The target was a type II toxin-antitoxin system RelE/ParE family toxin from Adlercreutzia: MKYTLEFYETETGSCPVADFLISLPAKARRKATTYFEVLEEGGPNLREPYTKHLRDGLYELRCQCGQDTMRFIFFYFENRIIAATNGFREKTRKTPARELRLADERRKDYVRRYSNEA

The starting binder was a nanobody, numbered here sequentially along its chain: EVQLVESGGGLVQAGGSLRLSCAASGFALSNYFMDWYRQAPGKQRVVVASIGVKGRGLYSNSVKGRFTISRDNAKNTVYLQMNSLKPEDTAVYYCAAIDQEPLSEGDSEYWGQGTQVTVSS

Predicted starting complex, target first:
């Protein structure tokens, strides 16, 4: 099955993940973009250490840039991969509860808006 | 020899438009991430637009909706269409090519010499 990567957009058209990516230094932006392209190609076959299942169909993409790791939460919807949250720095060992709630809220919003598209 | 050459800069009144071009020689742009940066006097160089190998464009908030980055791999050129220009857009604009190496930890960056954009009020 072929998957298409999308970044979550709010109802007003704001795109938090894209805004975050452009704010990164060039090296980090290139790395994150490359990881998203690998995710799009591999889909569910991409495993640790690149992706990690968090809970309830929420997944984390782990982008290694030098000694730092940026993490993005994503989910699957039909044949789509939806990047739900901005990257966050890997200063903590666990995914922050706030990022998980945000991803879950955005997933609910996305599913509500697009459940009849395919 | 790898070379990036920017063109299309100049003096323009506020509200006007310019189209910057970045022509590459010595390599094919098709495998490169391409960025446009700008540097205003006394400021750090900052990215304003980025385009990935597969054509996804990203924009800083200061230019979103006004600037459009595009690539033409057949012409080995990247463009920055700048509309609704403001005095705050006055800067030297640089293009950069960032090698995408999916199987490598290394990377390389190539930079142009810059083109001046001046927006008068």

The site was largely helical. The target offered a hydrophobic patch at L5, F7, A18, L21 and I22, a basic stretch at K27, R29 and R30, and then T33 and the acidic E37. From the binder, CDR1 placed F33 against R30 and T33 and paired D35 with R29. CDR2 laid R56 and L58 on the hydrophobic patch, CDR3 reached R30 and E37, and the framework touched D19 and I22. None of these binders was made or tested, and all structures and binding effects were computed.

Round 1 tried D35→Y + V53→L + Y59→P on the starting design, our first baseline, and predicted affinity fell sharply. D35 had formed a salt bridge with the target's R29, while V53 and Y59 had only grazed its E37 and I22. The variant could not be placed reliably on the target. Losing the charge pair may have hurt, as may putting proline into a strand, but the causes could not be separated.

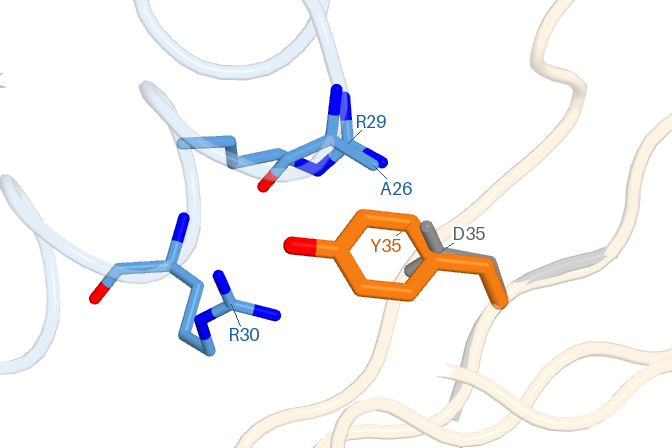
D35→Y laid onto the earlier pose, with the old side chain gray, the new one orange, and target A26, R29 and R30 blue. In every panel, a dashed line is a polar contact in that particular model; the discussion ignores those that don't recur across predictions.

With R56→N + L58→Q + D107→G in round 2, the modelled interaction got much weaker. R56 had rested on the target's F7, L58 had nestled among its A18, L21, I22 and R29, and D107 had paired with its R30. No trustworthy binding geometry emerged. One plausible cost was a polar amide where leucine had covered a hydrophobic surface.

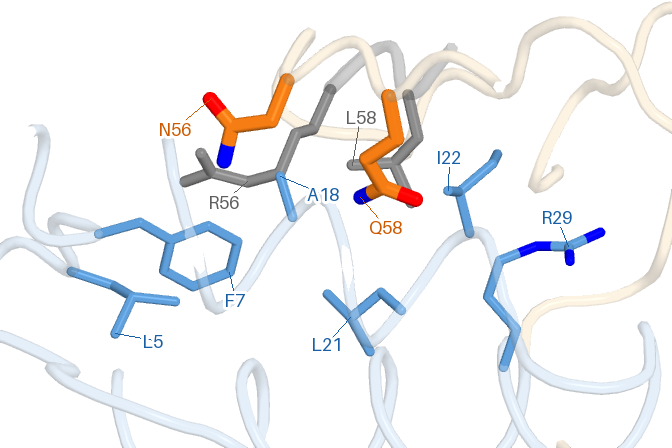
L58→Q and R56→N, with target L5, F7, A18, L21, I22 and R29.

Round 3 combined L58→D + D99→L + Q100→Y, and predicted affinity again dropped far below the baseline. Q100 had hydrogen-bonded to the target's E37, and D99 had brushed its R30. The new complex was too uncertain to interpret, though I suspected position 58, since burying a carboxylate against hydrophobic side chains is expensive.

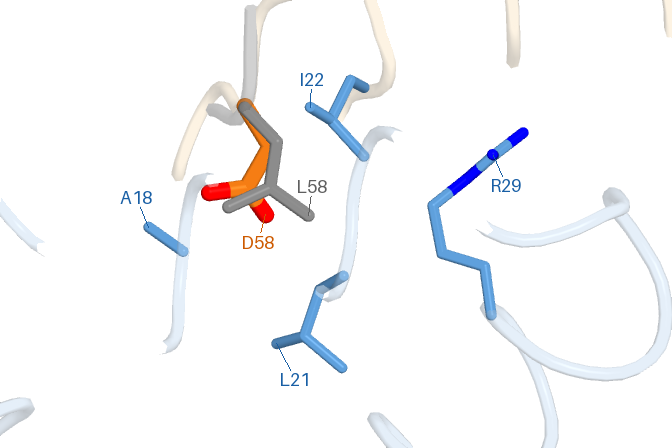
L58→D laid onto the earlier pose, beside target A18, L21, I22 and R29.

In round 4, F33→W + D35→P + Y59→F greatly weakened the modelled interaction. This enlarged the ring that had lain against the target's R30 and T33 and removed the acid paired with its R29, leaving no dependable placement. Proline may also have distorted the binder's strand, so tryptophan could not be judged on its own.

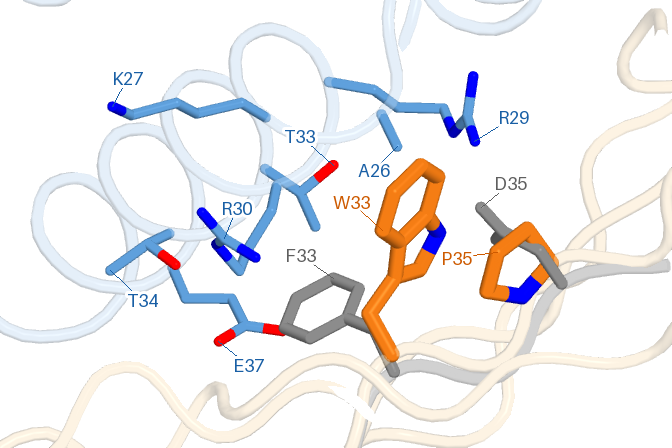
F33→W and D35→P laid onto the earlier pose, near target residues including R29, R30 and T33.

Round 5 brought F33→L + L58→K + D107→E and a large fall in predicted affinity. The binder gave up its aromatic ring beside the target's R30, lengthened the acid paired with that arginine, and put a charge where it had faced the hydrophobic patch. The new contacts could not be established. Every replacement of L58 had fared badly, though always alongside other substitutions.

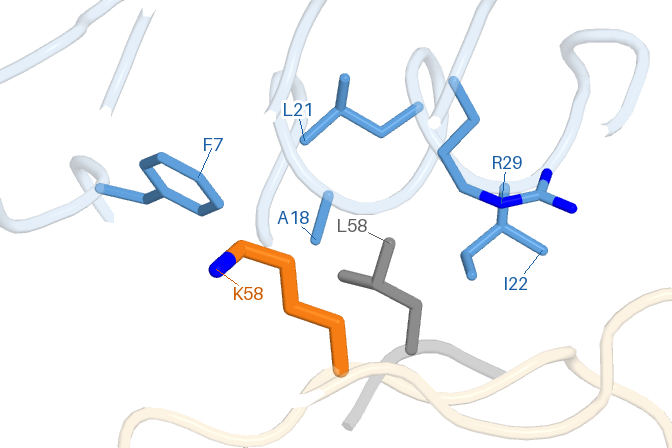
L58→K, with target F7, A18, L21, I22 and R29.

Round 6 tried R56→L, and the modelled interaction got much stronger. Arginine had leaned only on the target's F7, whereas leucine fitted against L5, F7, T33 and E37. The binder's backbone at G55 and L56 now hydrogen-bonded to E37, and its L58 reached F7 as well, although its D107 lost the salt bridge to R30. A compact, uncharged side chain probably suited this hydrophobic spot and let CDR2 settle close enough for its backbone to engage. This variant became the baseline.

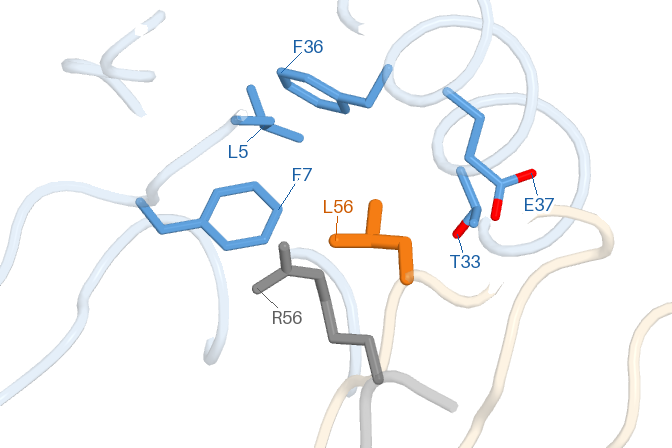
R56→L, with target L5, F7, T33, F36 and E37.

In round 7, D107→G left predicted affinity about the same. In the new baseline, D107 formed a salt bridge with the target's K27, and glycine made no lasting contact. The bridge was apparently worth little, as is common for charge pairs exposed to water, and the substitution was not kept.

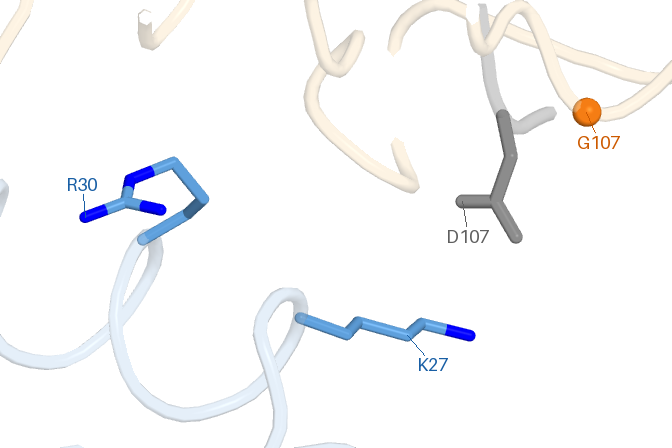
D107→G, beside target K27 and R30.

Round 8 introduced D99→W, with no real change in the strength of the modelled interaction. A backbone hydrogen bond had linked D99 to the target's R30. Tryptophan lost that link and, for all its surface, found no stable partner, so the baseline stood.

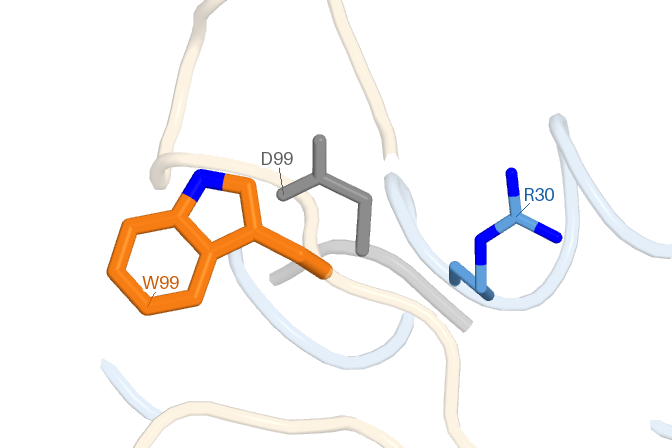
D99→W, shown with target R30.

With D107→N in round 9, predicted affinity held level, and the baseline stayed. Asparagine kept roughly the shape of aspartate without the charge, and the contact with the target's K27 disappeared. As with glycine, that salt bridge seemed dispensable.

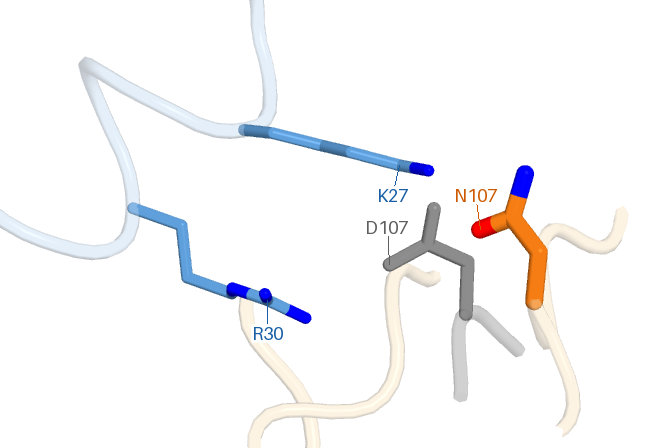
D107→N, beside target K27 and R30.

Round 10 tried D99→F, and the modelled interaction was about as strong as before. The backbone hydrogen bond to the target's R30 went, and the ring made no consistent contact. Neither aromatic residue appeared to find a surface to cover from here, and D99 remained.

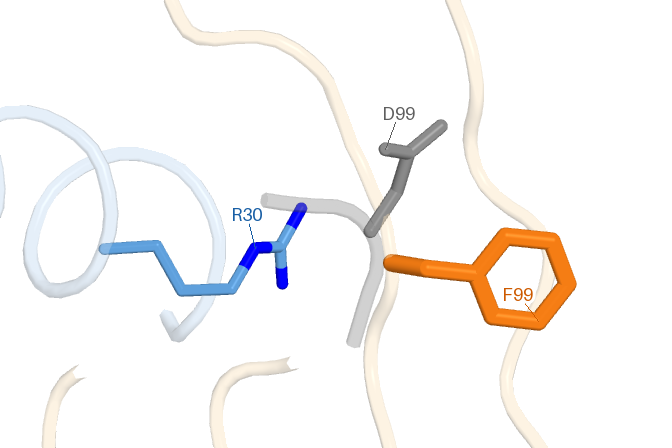
D99→F, shown with target R30.

In round 11, P102→L made essentially no difference to predicted affinity. Proline had lain against the target's T34, while leucine held no regular contact. Elsewhere, the binder's D35 gained a salt bridge to the target's R30. These changes may have cancelled or may both have been minor, and leucine was not adopted.

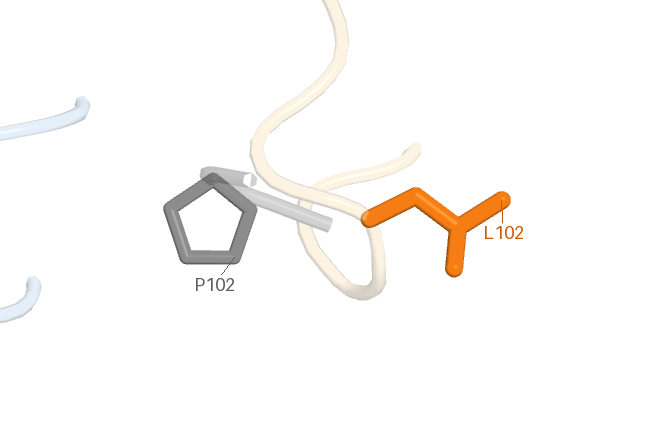
P102→L, with the old binder laid onto the new pose and no target residue close enough to draw.

Round 12 made the substitution P102→D, and predicted affinity stayed about where it was. Aspartate also lost touch with the target's T34, while the binder's E105 picked up a backbone hydrogen bond to the target's K27. Proline seemed unnecessary here, but the baseline was unchanged.

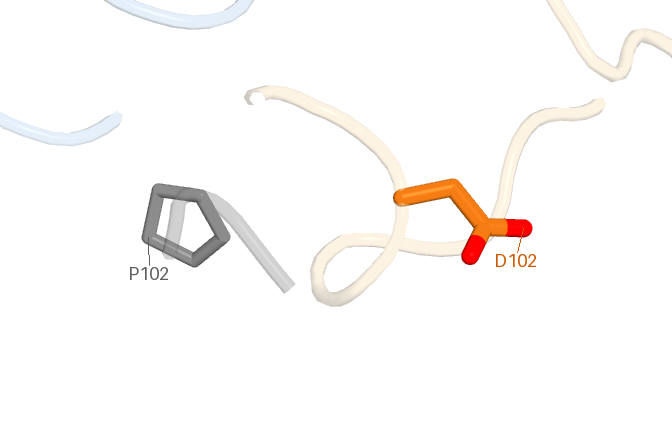
P102→D, with the old binder laid onto the new pose and no target residue within drawing range.

For Q100→N in round 13, the modelled interaction was comparable to the baseline's. Q100, which had bonded to the target's E37 in the starting design, now only skimmed its R30. The shorter amide made no persistent contact, but there was probably little to lose. It was not carried forward.

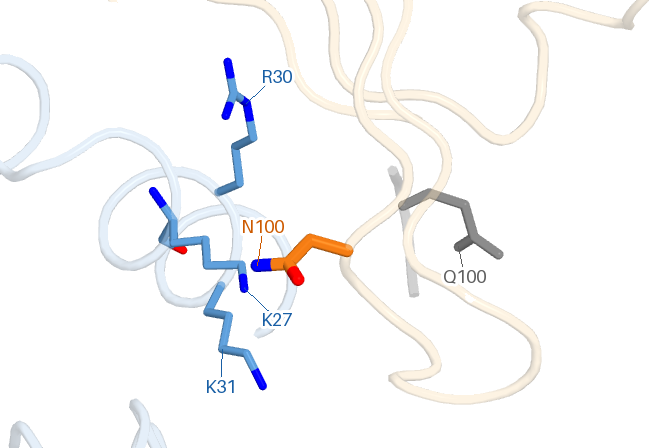
Q100→N, with target K27, R30 and K31.

Round 14 tried I98→L, and predicted affinity rose. Isoleucine had scarcely reached the target's A26 and R30, whereas leucine sat snugly against both. These side chains are the same size, but leucine branches farther from the backbone, which probably put its bulk nearer the target's helix. L98 joined L56 in the baseline.

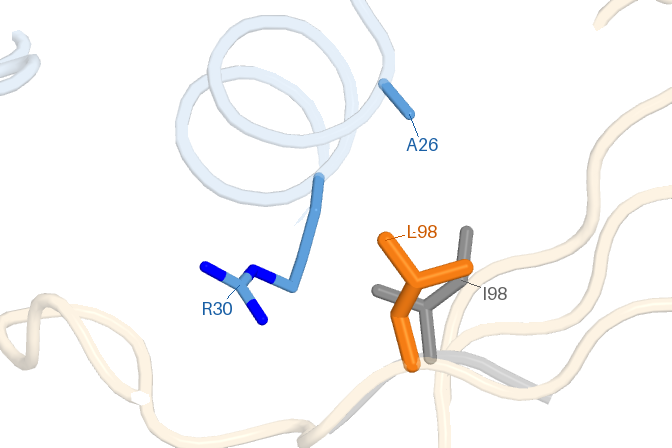
I98→L, beside target A26 and R30.

In round 15, E105→D left the modelled interaction about equally strong. Glutamate had lacked a stable partner, and aspartate formed a salt bridge with the target's K31. The new contact brought no evident benefit, perhaps because water competed for both charges, and the baseline kept E105.

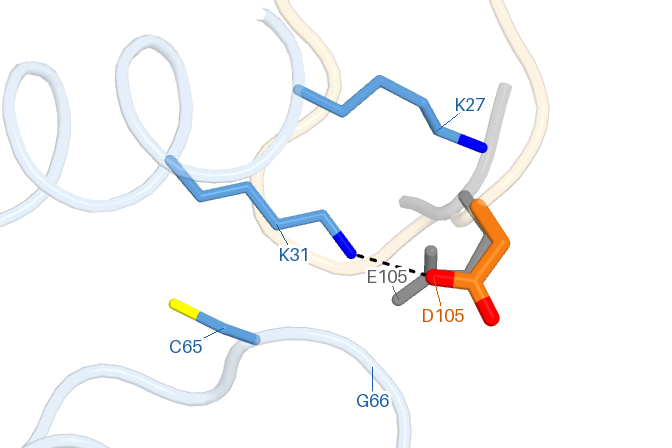
E105→D, with target K27, K31, C65 and G66.

With F33→D in round 16, predicted affinity fell. The binder's phenylalanine had spread across the target's R29, R30 and T33, while aspartate touched only R30. An acid might seem a natural match for arginines, but it formed no salt bridge. This spot apparently rewarded a broad ring lying along their side chains, and aspartate was dropped.

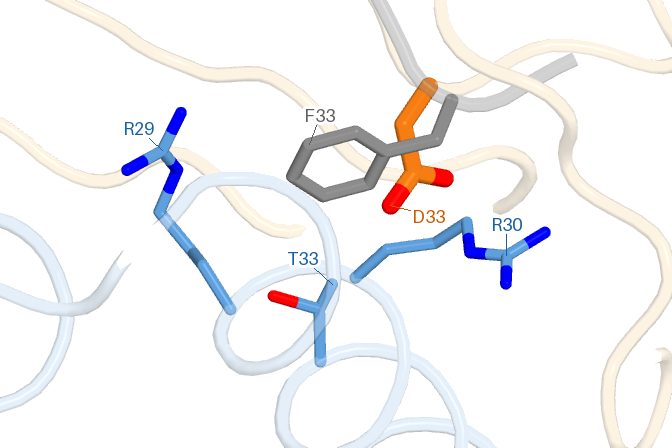
F33→D, with target R29, R30 and T33.

Round 17 combined F33→Y + P102→D + L103→E, and the modelled interaction got stronger. Tyrosine preserved the ring's contacts with the target's R29, R30 and T33 and added a hydrogen bond to R29. P102 had grazed the target's K31 and L103 had lacked a partner; the new acids both brushed R30, and E103 also K27. Elsewhere, the binder's K64 gained a salt bridge to the target's E9, and its D107 lost the one to K27. Tyrosine offered the most visible explanation, but extra negative charge near the basic stretch could also have helped. All three substitutions entered the baseline together.

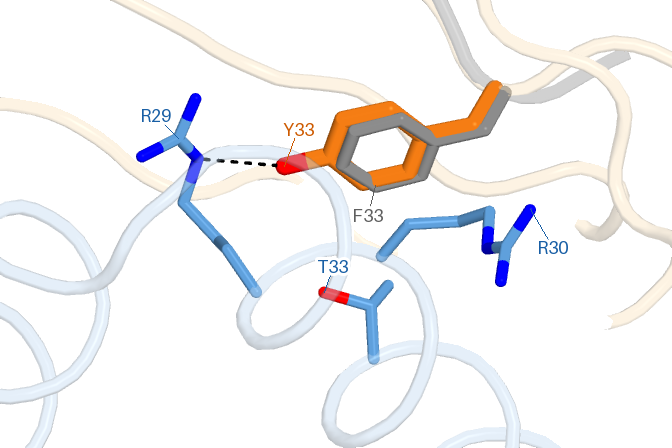
F33→Y, with target R29, R30 and T33.

Round 18 brought Y33→H + K54→N + L98→E, and predicted affinity was roughly unchanged. Histidine kept a ring against the target's R30 and T33 but lost R29, which also lost its hydrogen bond from the binder's S50. Asparagine held on to the target's E37 but gave up lysine's salt bridge with E41. Glutamate lost leucine's contact with the target's A26 while forming salt bridges with K27 and R30. The binder also gained hydrogen bonds from S104 and S108 to K27, and a contact from N61 to the target's D19. Gains may have balanced losses, and the baseline stood.

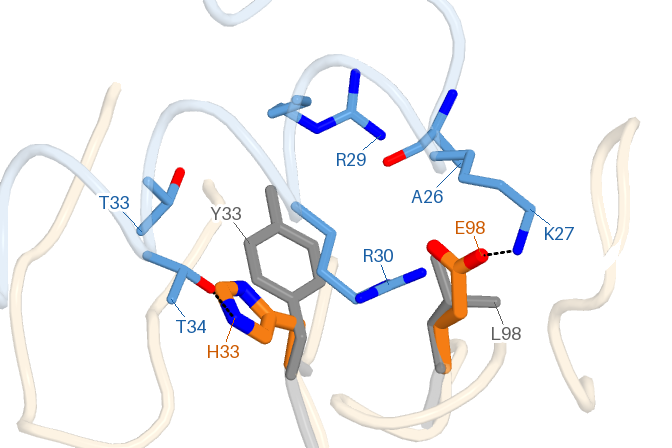
Y33→H and L98→E, with target A26, K27, R29, R30, T33 and T34.

In round 19, S50→T + G106→Y + D107→G weakened the modelled interaction. Serine had hydrogen-bonded to the target's R29, whereas threonine only skimmed R29 and I22. Tyrosine lost the backbone hydrogen bond between G106 and the target's K27, and position 107 had no stable contact either way. The binder's L58 gained contact with I22, while its L98 lost K27. Since D107→G alone had been neutral on an earlier baseline, positions 50 and 106 were the likelier causes. None of the three was kept.

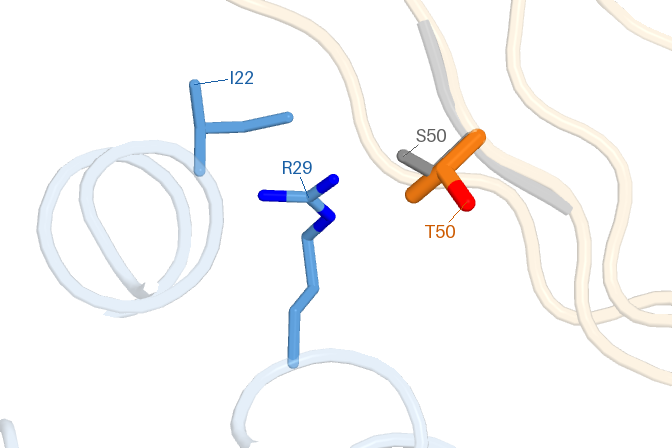
S50→T, beside target I22 and R29.

The best design overall came from round 17. It carried F33→Y + R56→L + I98→L + P102→D + L103→E, with a confidently modelled interface and predicted affinity far above that of the start.

Its sequence was: EVQLVESGGGLVQAGGSLRLSCAASGFALSNYYMDWYRQAPGKQRVVVASIGVKGLGLYSNSVKGRFTISRDNAKNTVYLQMNSLKPEDTAVYYCAALDQEDESEGDSEYWGQGTQVTVSS

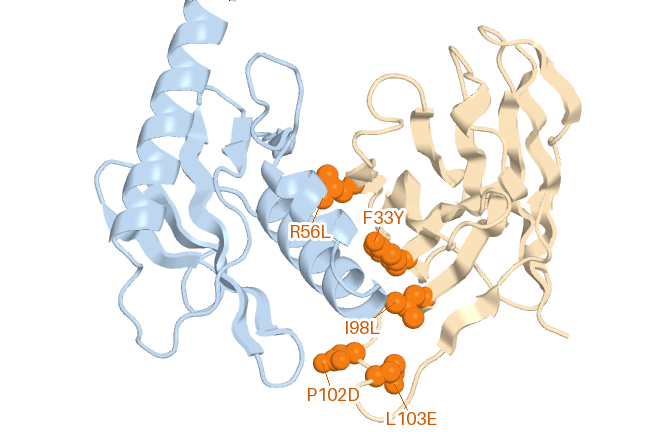
The whole final complex, with the target pale blue, the binder pale orange, and side chains that differ from the start as orange spheres.

So what did this target want from a binder? The predictions favored, most clearly, hydrophobic side chains in CDR2: leucine at 56 against the target's L5, F7 and T33, with the neighbouring backbone bonded to E37, and probably leucine at 58 against F7, L21 and R29. They favored a ring at binder position 33, tyrosine in the best design, with the binder's D35, Y37 and S50 supplying further polar partners for the target's R29. At binder position 98, leucine fitted the target's A26 and R30 better than isoleucine, though glutamate was tolerated in one combination.

The predictions argued against arginine at 56 and aspartate at 33. Less certainly, because those substitutions came in groups, they argued against polar or charged residues at 58, replacing D35, proline at 35 or 59, and disturbing S50 or G106. Single substitutions at binder positions 99, 100, 102, 105 and 107 changed little, even when a salt bridge came or went. What the predictions favored was a close hydrophobic fit, supported by polar contacts to the target's R29 and E37.